A tryptophan on a surface loop, set between a proline and a nearby phenylalanine, is the landmark of this site on Complex I intermediate-associated protein 30 (CIA30) from Cognatiyoonia koreensis. The site also spans several strands and a short helix, and the binder is a 90-residue helical miniprotein. Every structure and outcome here is computed from a model of the interface, and none is measured.

Target sequence: MLLEDFSDGAERRWQYLSDRVMGGVSDGGAVIGQEDGARFALLAGDVSTANNGGFIQLRRDLVTALPANSTGLEMTVRGRNGPYFVHLRTRDTRRPWQFYQAQFPTSEGWTDVALTWADFSAKGRGLTATLAPTDIVSIGLVAYGRDHAAEVAIRSITVTQD

Starting binder: QSIPNMSPEEREERAKRRIAAIDRWIGIVEKRLEKIDEDSEEAENLREYLEELEELKERYEEGGDPEEDEEFYIFMMYIAELILEEAEEQ

Predicted starting complex, target first:
Amino acid sequence: MLLEDFSDGAERRWQYLSDRVMGGVSDGGAVIGQEDGARFALLAGDVSTANNGGFIQLRRDLVTALPANSTGLEMTVRGRNGPYFVHLRTRDTRRPWQFYQAQFPTSEGWTDVALTWADFSAKGRGLTATLAPTDIVSIGLVAYGRDHAAEVAIRSITVTQD
Amino acid sequence: QSIPNMSPEEREERAKRRIAAIDRWIGIVEKRLEKIDEDSEEAENLREYLEELEELKERYEEGGDPEEDEEFYIFMMYIAELILEEAEEQ
Repeated sequence: MLLEDFSDGAERRWQYLSDRVMGGVSDGGAVIGQEDGARFALLAGDVSTANNGGFIQLRRDLVTALPANSTGLEMTVRGRNGPYFVHLRTRDTRRPWQFYQAQFPTSEGWTDVALTWADFSAKGRGLTATLAPTDIVSIGLVAYGRDHAAEVAIRSITVTQD
Repeated sequence: QSIPNMSPEEREERAKRRIAAIDRWIGIVEKRLEKIDEDSEEAENLREYLEELEELKERYEEGGDPEEDEEFYIFMMYIAELILEEAEEQ
């Protein structure tokens, strides 16, 4: 199931956020680009841990629940200076600082990377280790935790199903 | 993951910076709590978050520096969202 191809409305679906809102000094951004008739999102910039910062991210909400028989995500990506991270939040609004995380590598050319639900680790005290795909409410693309020149683009996100 | 080859002095300085950051985040959360309904779901969530921030701070005070790098950034990202959310409410 195609979840995201960055077609019309992508700029309204995705929100950029960085440590600059809290006094960090990461210097990044996100753009929607086009190459060979296909649109993509690019998250790029200097991630800096100075001033108690250290992240840039791009996140969207899901308007429709993922199928219960889904097995994971397949993404067509490229980039440099990885790894990068996918953050999944669920409908548990009591602990909004918690999420499930998986990392993925990049190559300079467009490649497909596959993440099963089991590749995601629960991040937060009391969050169940088992991710239920029907509970996912947002997807984030994140670069964090070290000084680096982040550069990662996503052309598609597909939900895998059995 | 831990930062290899960090000297004891470098670890202590990093922990001090992290403690100062957490104190600032606690202040942000406390100011948010003053502005919202104390009986709301958000207020209950923020009080729980404060407990987790205090526990992380205590671990840095006790010398738990390299093993808490991931949790520090996880909490940082949520603080950034709180700041953004408050700005959008104005």

Binder helix 2 runs beside that tryptophan, target W97, while helix 3 lies across the strands and helix 1 reaches target M22 and N52. All swaps are in the binder, and each mutant is built on and compared with the current lead, initially the starting design.

What does Y49→Q in helix 2 do? The mutant is predicted to bind more weakly. Glutamine still touches target W97, but binder E48 and E52 lose their contacts with it, despite small gains elsewhere. An aromatic ring probably supports this cluster better than a flexible amide.

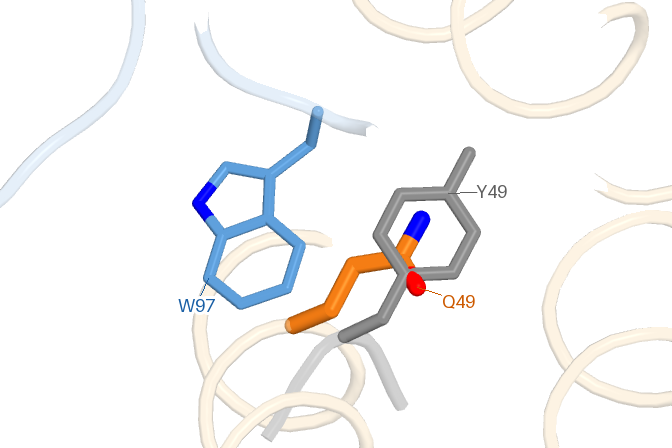
Y49→Q beside target W97, with the old side chain in gray, the new one in orange and target residues in blue. In every panel, a dashed line is a polar contact in that particular model; a bond that most other predictions lack is treated as absent in the text.

How does Y49→W/E55→N/I74→V/A80→E, spanning helices 2 and 3, fare? Predicted affinity is much lower. Binder W49 adds contact with target P96, but N55 forfeits the salt bridge to target R125 and V74 no longer reaches target K123. Binder E80 trades target L17 and F55 for V21 and M22, putting a charge against nonpolar groups. That looks costly, though this mutant cannot separate the causes.

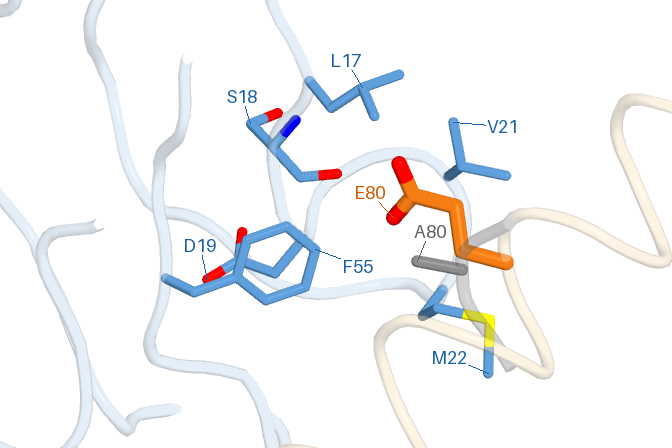
A80→E with target L17, V21, M22 and F55.

What about I74→A in helix 3? Predicted binding is essentially unchanged, and the current lead stays. Alanine keeps contact with target F99 and loses K123, so the extra reach of isoleucine appears dispensable.

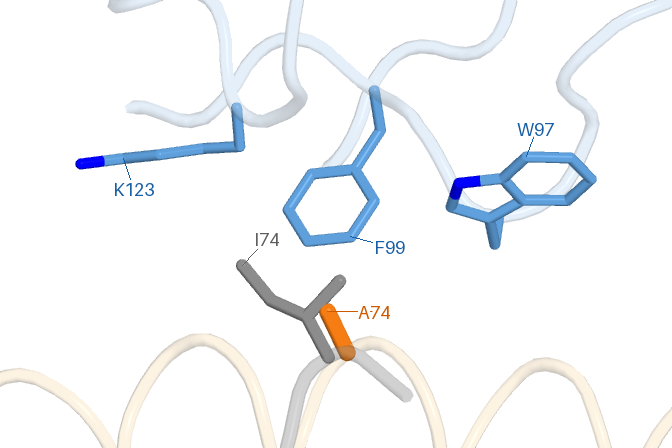
I74→A with target W97, F99 and K123.

Where does A21→I/N45→Q/E55→A/I74→V land? It comes out behind in the prediction. Binder I21 still meets target N52, and V74 rests on target W97 and F99. The longer Q45 keeps its hydrogen bond to the backbone of target R94 but loses the one to T93, and A55 cannot pair with target R125. Binder E52 also drops its hydrogen bond to target W97. These polar losses may add up.

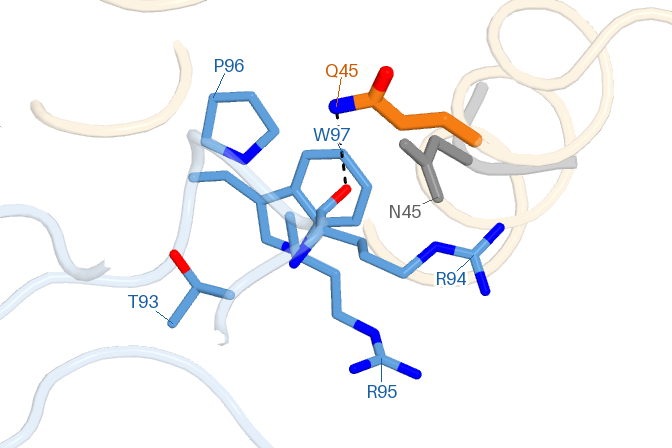
N45→Q with the target loop from T93 to W97.

What follows from E55→A/M76→W/A80→K/E81→W? This mutant is expected to be a far weaker binder, and the model cannot place it reliably. In the current lead, binder M76 and A80 sit against target F55, while E55 and E81 pair with target R125 and R89. Crowding the nonpolar patch while removing salt bridges is a plausible cause, but there are no trustworthy new contacts to check.

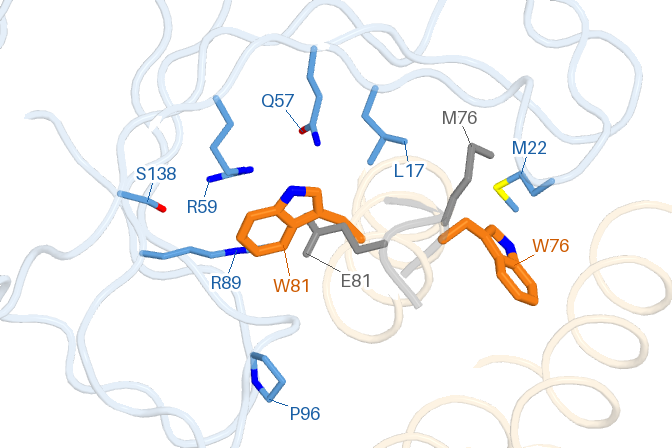
M76→W and E81→W laid onto the earlier design's pose, with target L17, M22, R59, R89 and P96.

How does E41→A/N45→A/F75→T/I83→M compare? It falls far behind in the prediction, and the binder shifts on the target. The alanines cannot make the old hydrogen bonds to target T93 and R94. Binder T75 loses the phenylalanine's contact with target W97, and M83 keeps target M22 but gives up V21. Loosening both the loop and the far end of helix 3 may explain the shift.

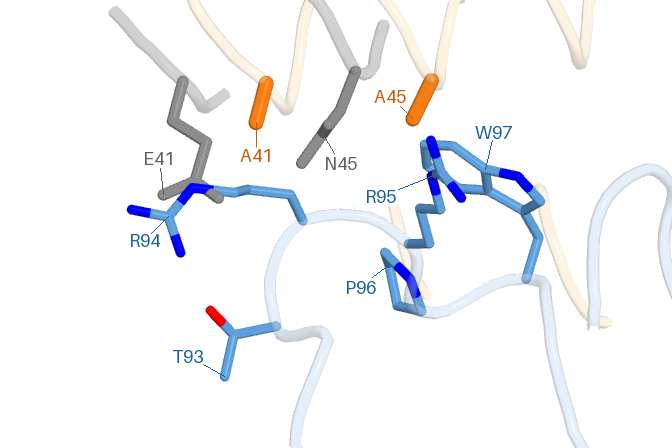
N45→A and E41→A with target T93, R94, R95, P96 and W97.

And A21→L/M76→N/M77→L/E81→Y? Predicted affinity is far lower, with no dependable binding arrangement. Before the swaps, binder A21 touches target N52 and E81 pairs with target R89. Binder M76 lies against target M22, G53 and F55, and M77 against target F55, H87, V142 and Y144. A short polar asparagine seems ill suited to that nonpolar setting, but no single swap can be blamed.

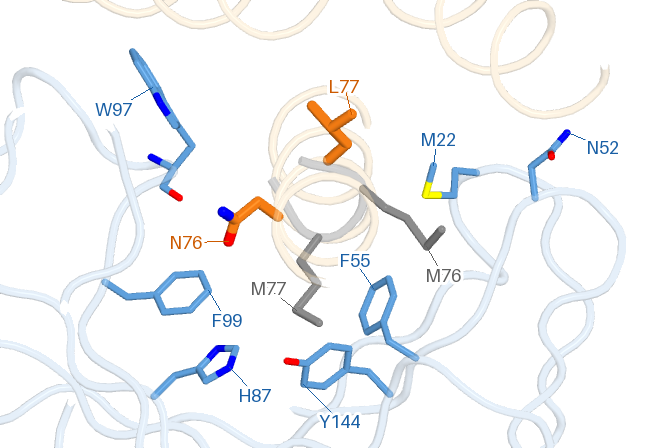
M76→N and M77→L laid onto the earlier design's pose, with target M22, F55, H87, F99 and Y144.

What is the effect of R17→H/E52→Y/E55→W/A80→M, which involves all three helices? The mutant is predicted to bind much more weakly. Binder position 17 only grazes target N52 either way. Binder Y52 keeps the packing on target W97 and R125 without the hydrogen bond, and W55 loses the salt bridge. Binder M80 adds contact with target V21 as binder I83 loses it, suggesting that the added bulk displaces a neighbour.

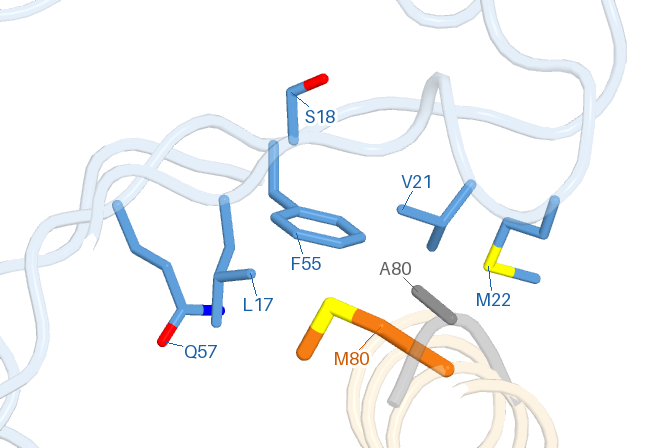
A80→M with target L17, V21, M22 and F55.

What happens with N45→D in helix 2? Predicted affinity is lower. Aspartate has nearly the same shape as asparagine, yet it only brushes target R94 and W97, and the hydrogen bonds to the backbone of target T93 and R94 disappear. The likely reason is that asparagine can donate hydrogen bonds to backbone carbonyls, which a carboxylate cannot.

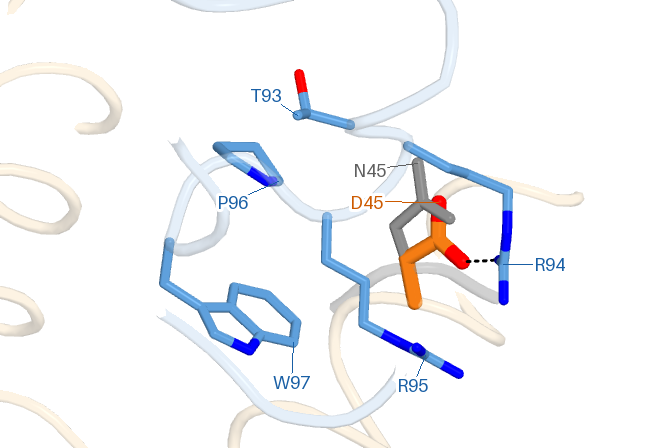
N45→D with target T93, R94, R95, P96 and W97.

How does M76→F in helix 3 turn out? It is expected to be a much weaker binder, and its position on the target becomes uncertain. Both side chains are hydrophobic, so shape is the likelier issue. Methionine can bend into the space among target M22, G53 and F55, where a broad, rigid ring may not fit.

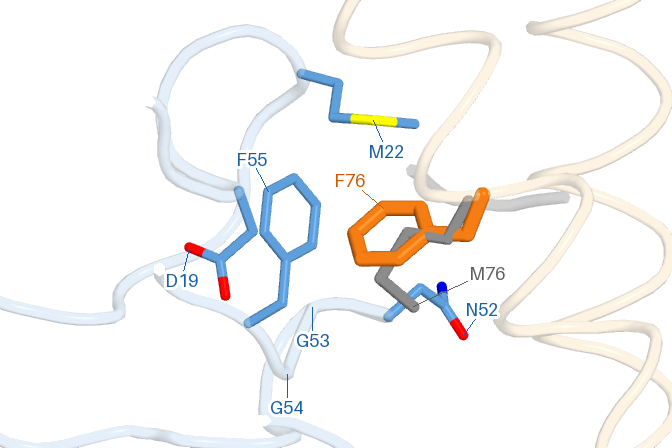
M76→F with target M22, N52, G53, G54 and F55.

What comes of E44→M/E70→Q/Y73→R/A80→G? The prediction puts it far behind and yields no reliable placement. Binder E44 has no lasting target contact to lose. However, Q70 lacks the charge that pairs with target K123, R73 replaces a ring resting on target Y144 and G145, and G80 removes the methyl facing target L17 and F55. Glycine also tends to destabilize helices, so several causes are possible.

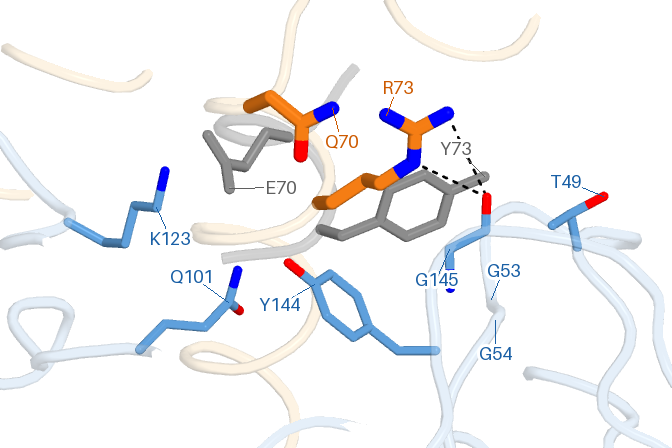
Y73→R and E70→Q with target Q101, K123, Y144 and G145.

What does A80→E do by itself? Predicted affinity drops steeply. Glutamate touches target V21 and F55 but loses L17, as does binder L84. This nonpolar spot seems to want a small side chain and to offer little compensation for a charge. The swap could account for much of the loss in the earlier mutant that included it.

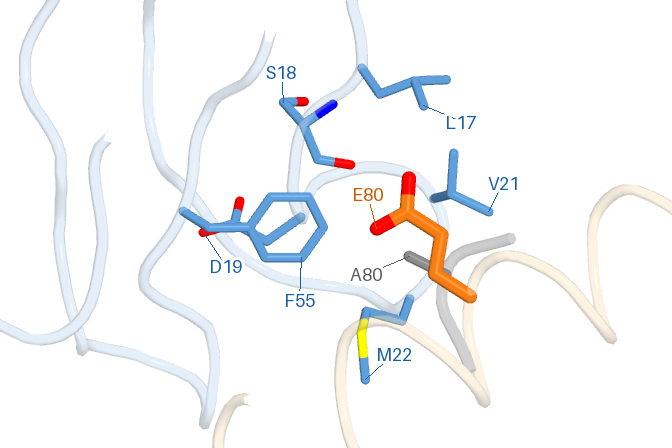
A80→E with target L17, S18, D19, V21, M22 and F55.

How about M76→G? The mutant is predicted to bind far more weakly. Glycine makes only glancing contact with target M22 and F55, and binder I79 also loses target M22. Binder F72 and Y73 pick up contacts around target N52 and G53, apparently without making up the difference. Together with the phenylalanine result, this suggests a space that needs filling with the proper shape.

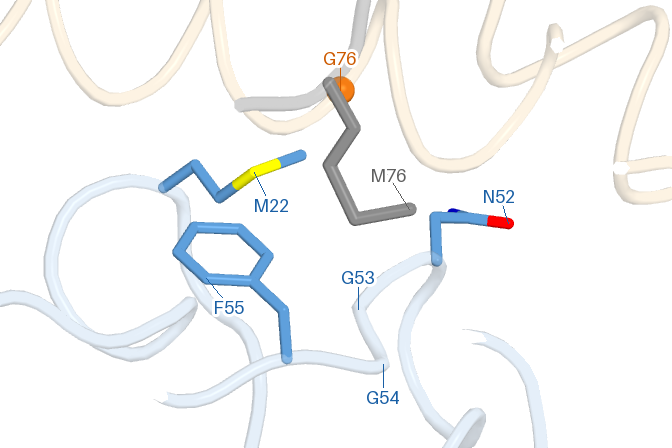
M76→G with target M22, N52, G53, G54 and F55.

What is the result of E81→V in helix 3? It comes out about level in the prediction and is not carried forward. The salt bridge to target R89 is gone, and valine merely skims target L17 and R59. That ion pair seems to add little, perhaps because water competes well for the charged groups.

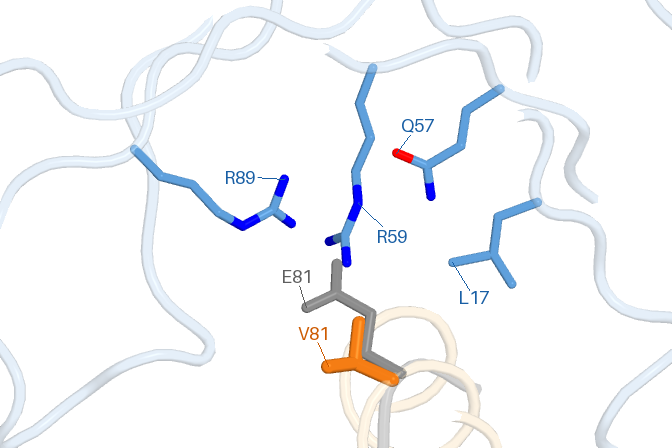
E81→V with target L17, Q57, R59 and R89.

Where does Y49→F in helix 2 leave the design? It is predicted to bind more tightly and becomes the current lead. The ring still lies against target W97, now without a hydroxyl. Binder Y73 gains contact with target T49, but it also does so with Y49→Q, so the contacts do not explain the gain. A fully nonpolar ring may simply suit the tryptophan better.

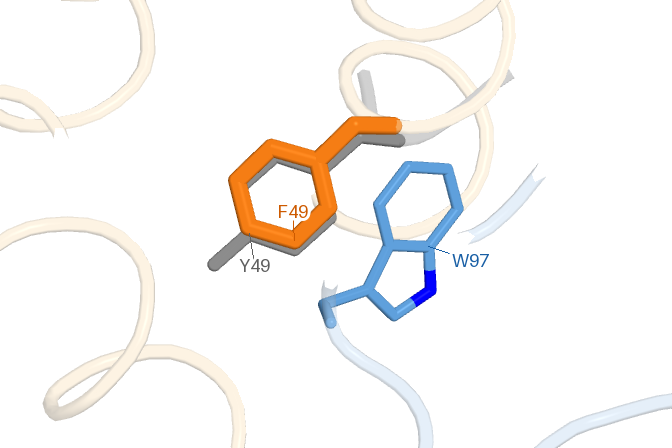
Y49→F beside target W97.

What does E48→V/M77→F/Y78→F/L84→Q do on that background? Predicted affinity is higher, so all four swaps join F49 in the current lead. Binder V48 gives up a salt bridge to target R95 but still packs against R95 and W97. Binder F77 retains the methionine's partners and adds target F99, plausibly filling an aromatic pocket more fully. Binder F78 stays on target P96 and W97, while Q84 keeps target L17 and loses Q15. Elsewhere, binder N45 gains a hydrogen bond to target R95, and binder E71 a salt bridge to target R125. The credit belongs to the set, since none of these swaps is tested alone.

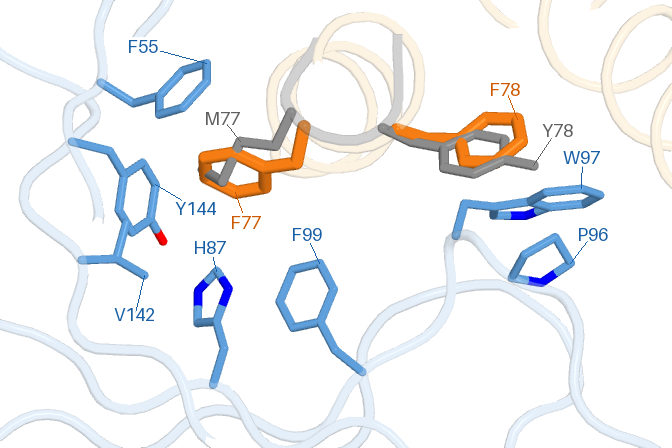
M77→F and Y78→F with target F55, H87, P96, W97, F99, V142 and Y144.

What about E38→P, in the loop before helix 2? Predicted affinity holds about steady, and the swap is not kept. Neither side chain makes sustained contact with the target, and the loop appears to accommodate proline.

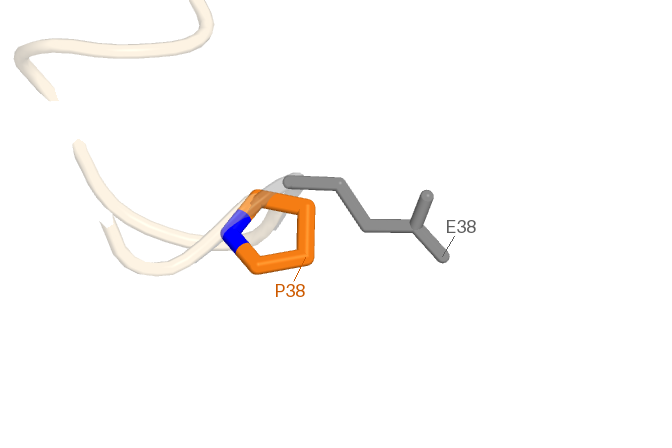
E38→P, with no target residue close enough to be drawn.

How does W25→K/V48→I/F49→N/E71→D fare? It is expected to be a far weaker binder than the current lead. Binder K25 largely loses the tryptophan's contact with target M22, and I48 and N49 only brush the target loop around R95 and W97. The shorter D71 no longer pairs with target R125. Binder E41 gains a salt bridge to target R94, which probably cannot offset so much lost packing.

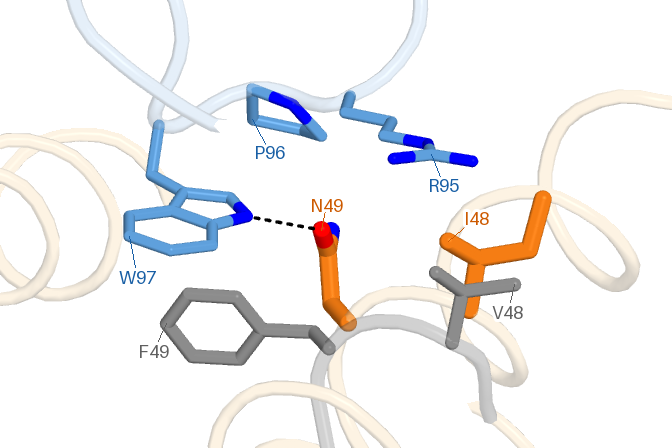
V48→I and F49→N with target R95, P96 and W97.

The best design in these predictions is the starting binder with E48→V/Y49→F/M77→F/Y78→F/L84→Q, and its interface is modelled with confidence.

Final binder: QSIPNMSPEEREERAKRRIAAIDRWIGIVEKRLEKIDEDSEEAENLRVFLEELEELKERYEEGGDPEEDEEFYIFMFFIAELIQEEAEEQ

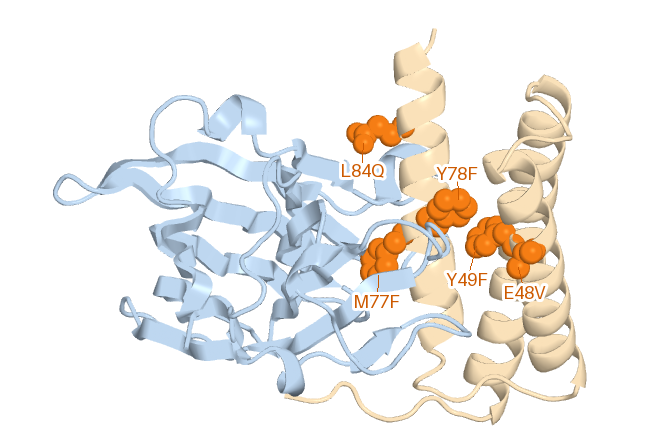
The whole final complex, with the target in pale blue, the binder in pale orange and side chains that differ from the start as orange spheres.

The predictions favor a binder that surrounds target W97 with nonpolar side chains, here V48, F49, F75 and F78. At binder position 49, phenylalanine does better than tyrosine, and glutamine does worse. Along the same target loop, binder position 45 favors asparagine, which can donate hydrogen bonds, over aspartate.

Around target F55, the predictions favor a close fit: flexible methionine at binder position 76 and small alanine at 80. Phenylalanine at binder position 77 suits the pocket formed by target F55, H87, F99, V142 and Y144, though its support comes from a combined mutant. Binder glutamates at 52, 55, 70 and 71 supply polar contacts to target W97, R125 and K123, but their individual worth is untested. Binder positions 38, 74 and 81 each tolerate the single swap tried there.

The clearest things to avoid, according to the predictions, are a rigid ring or an empty space at binder position 76, a negative charge at 80 or 45, and a polar amide in place of the ring at 49.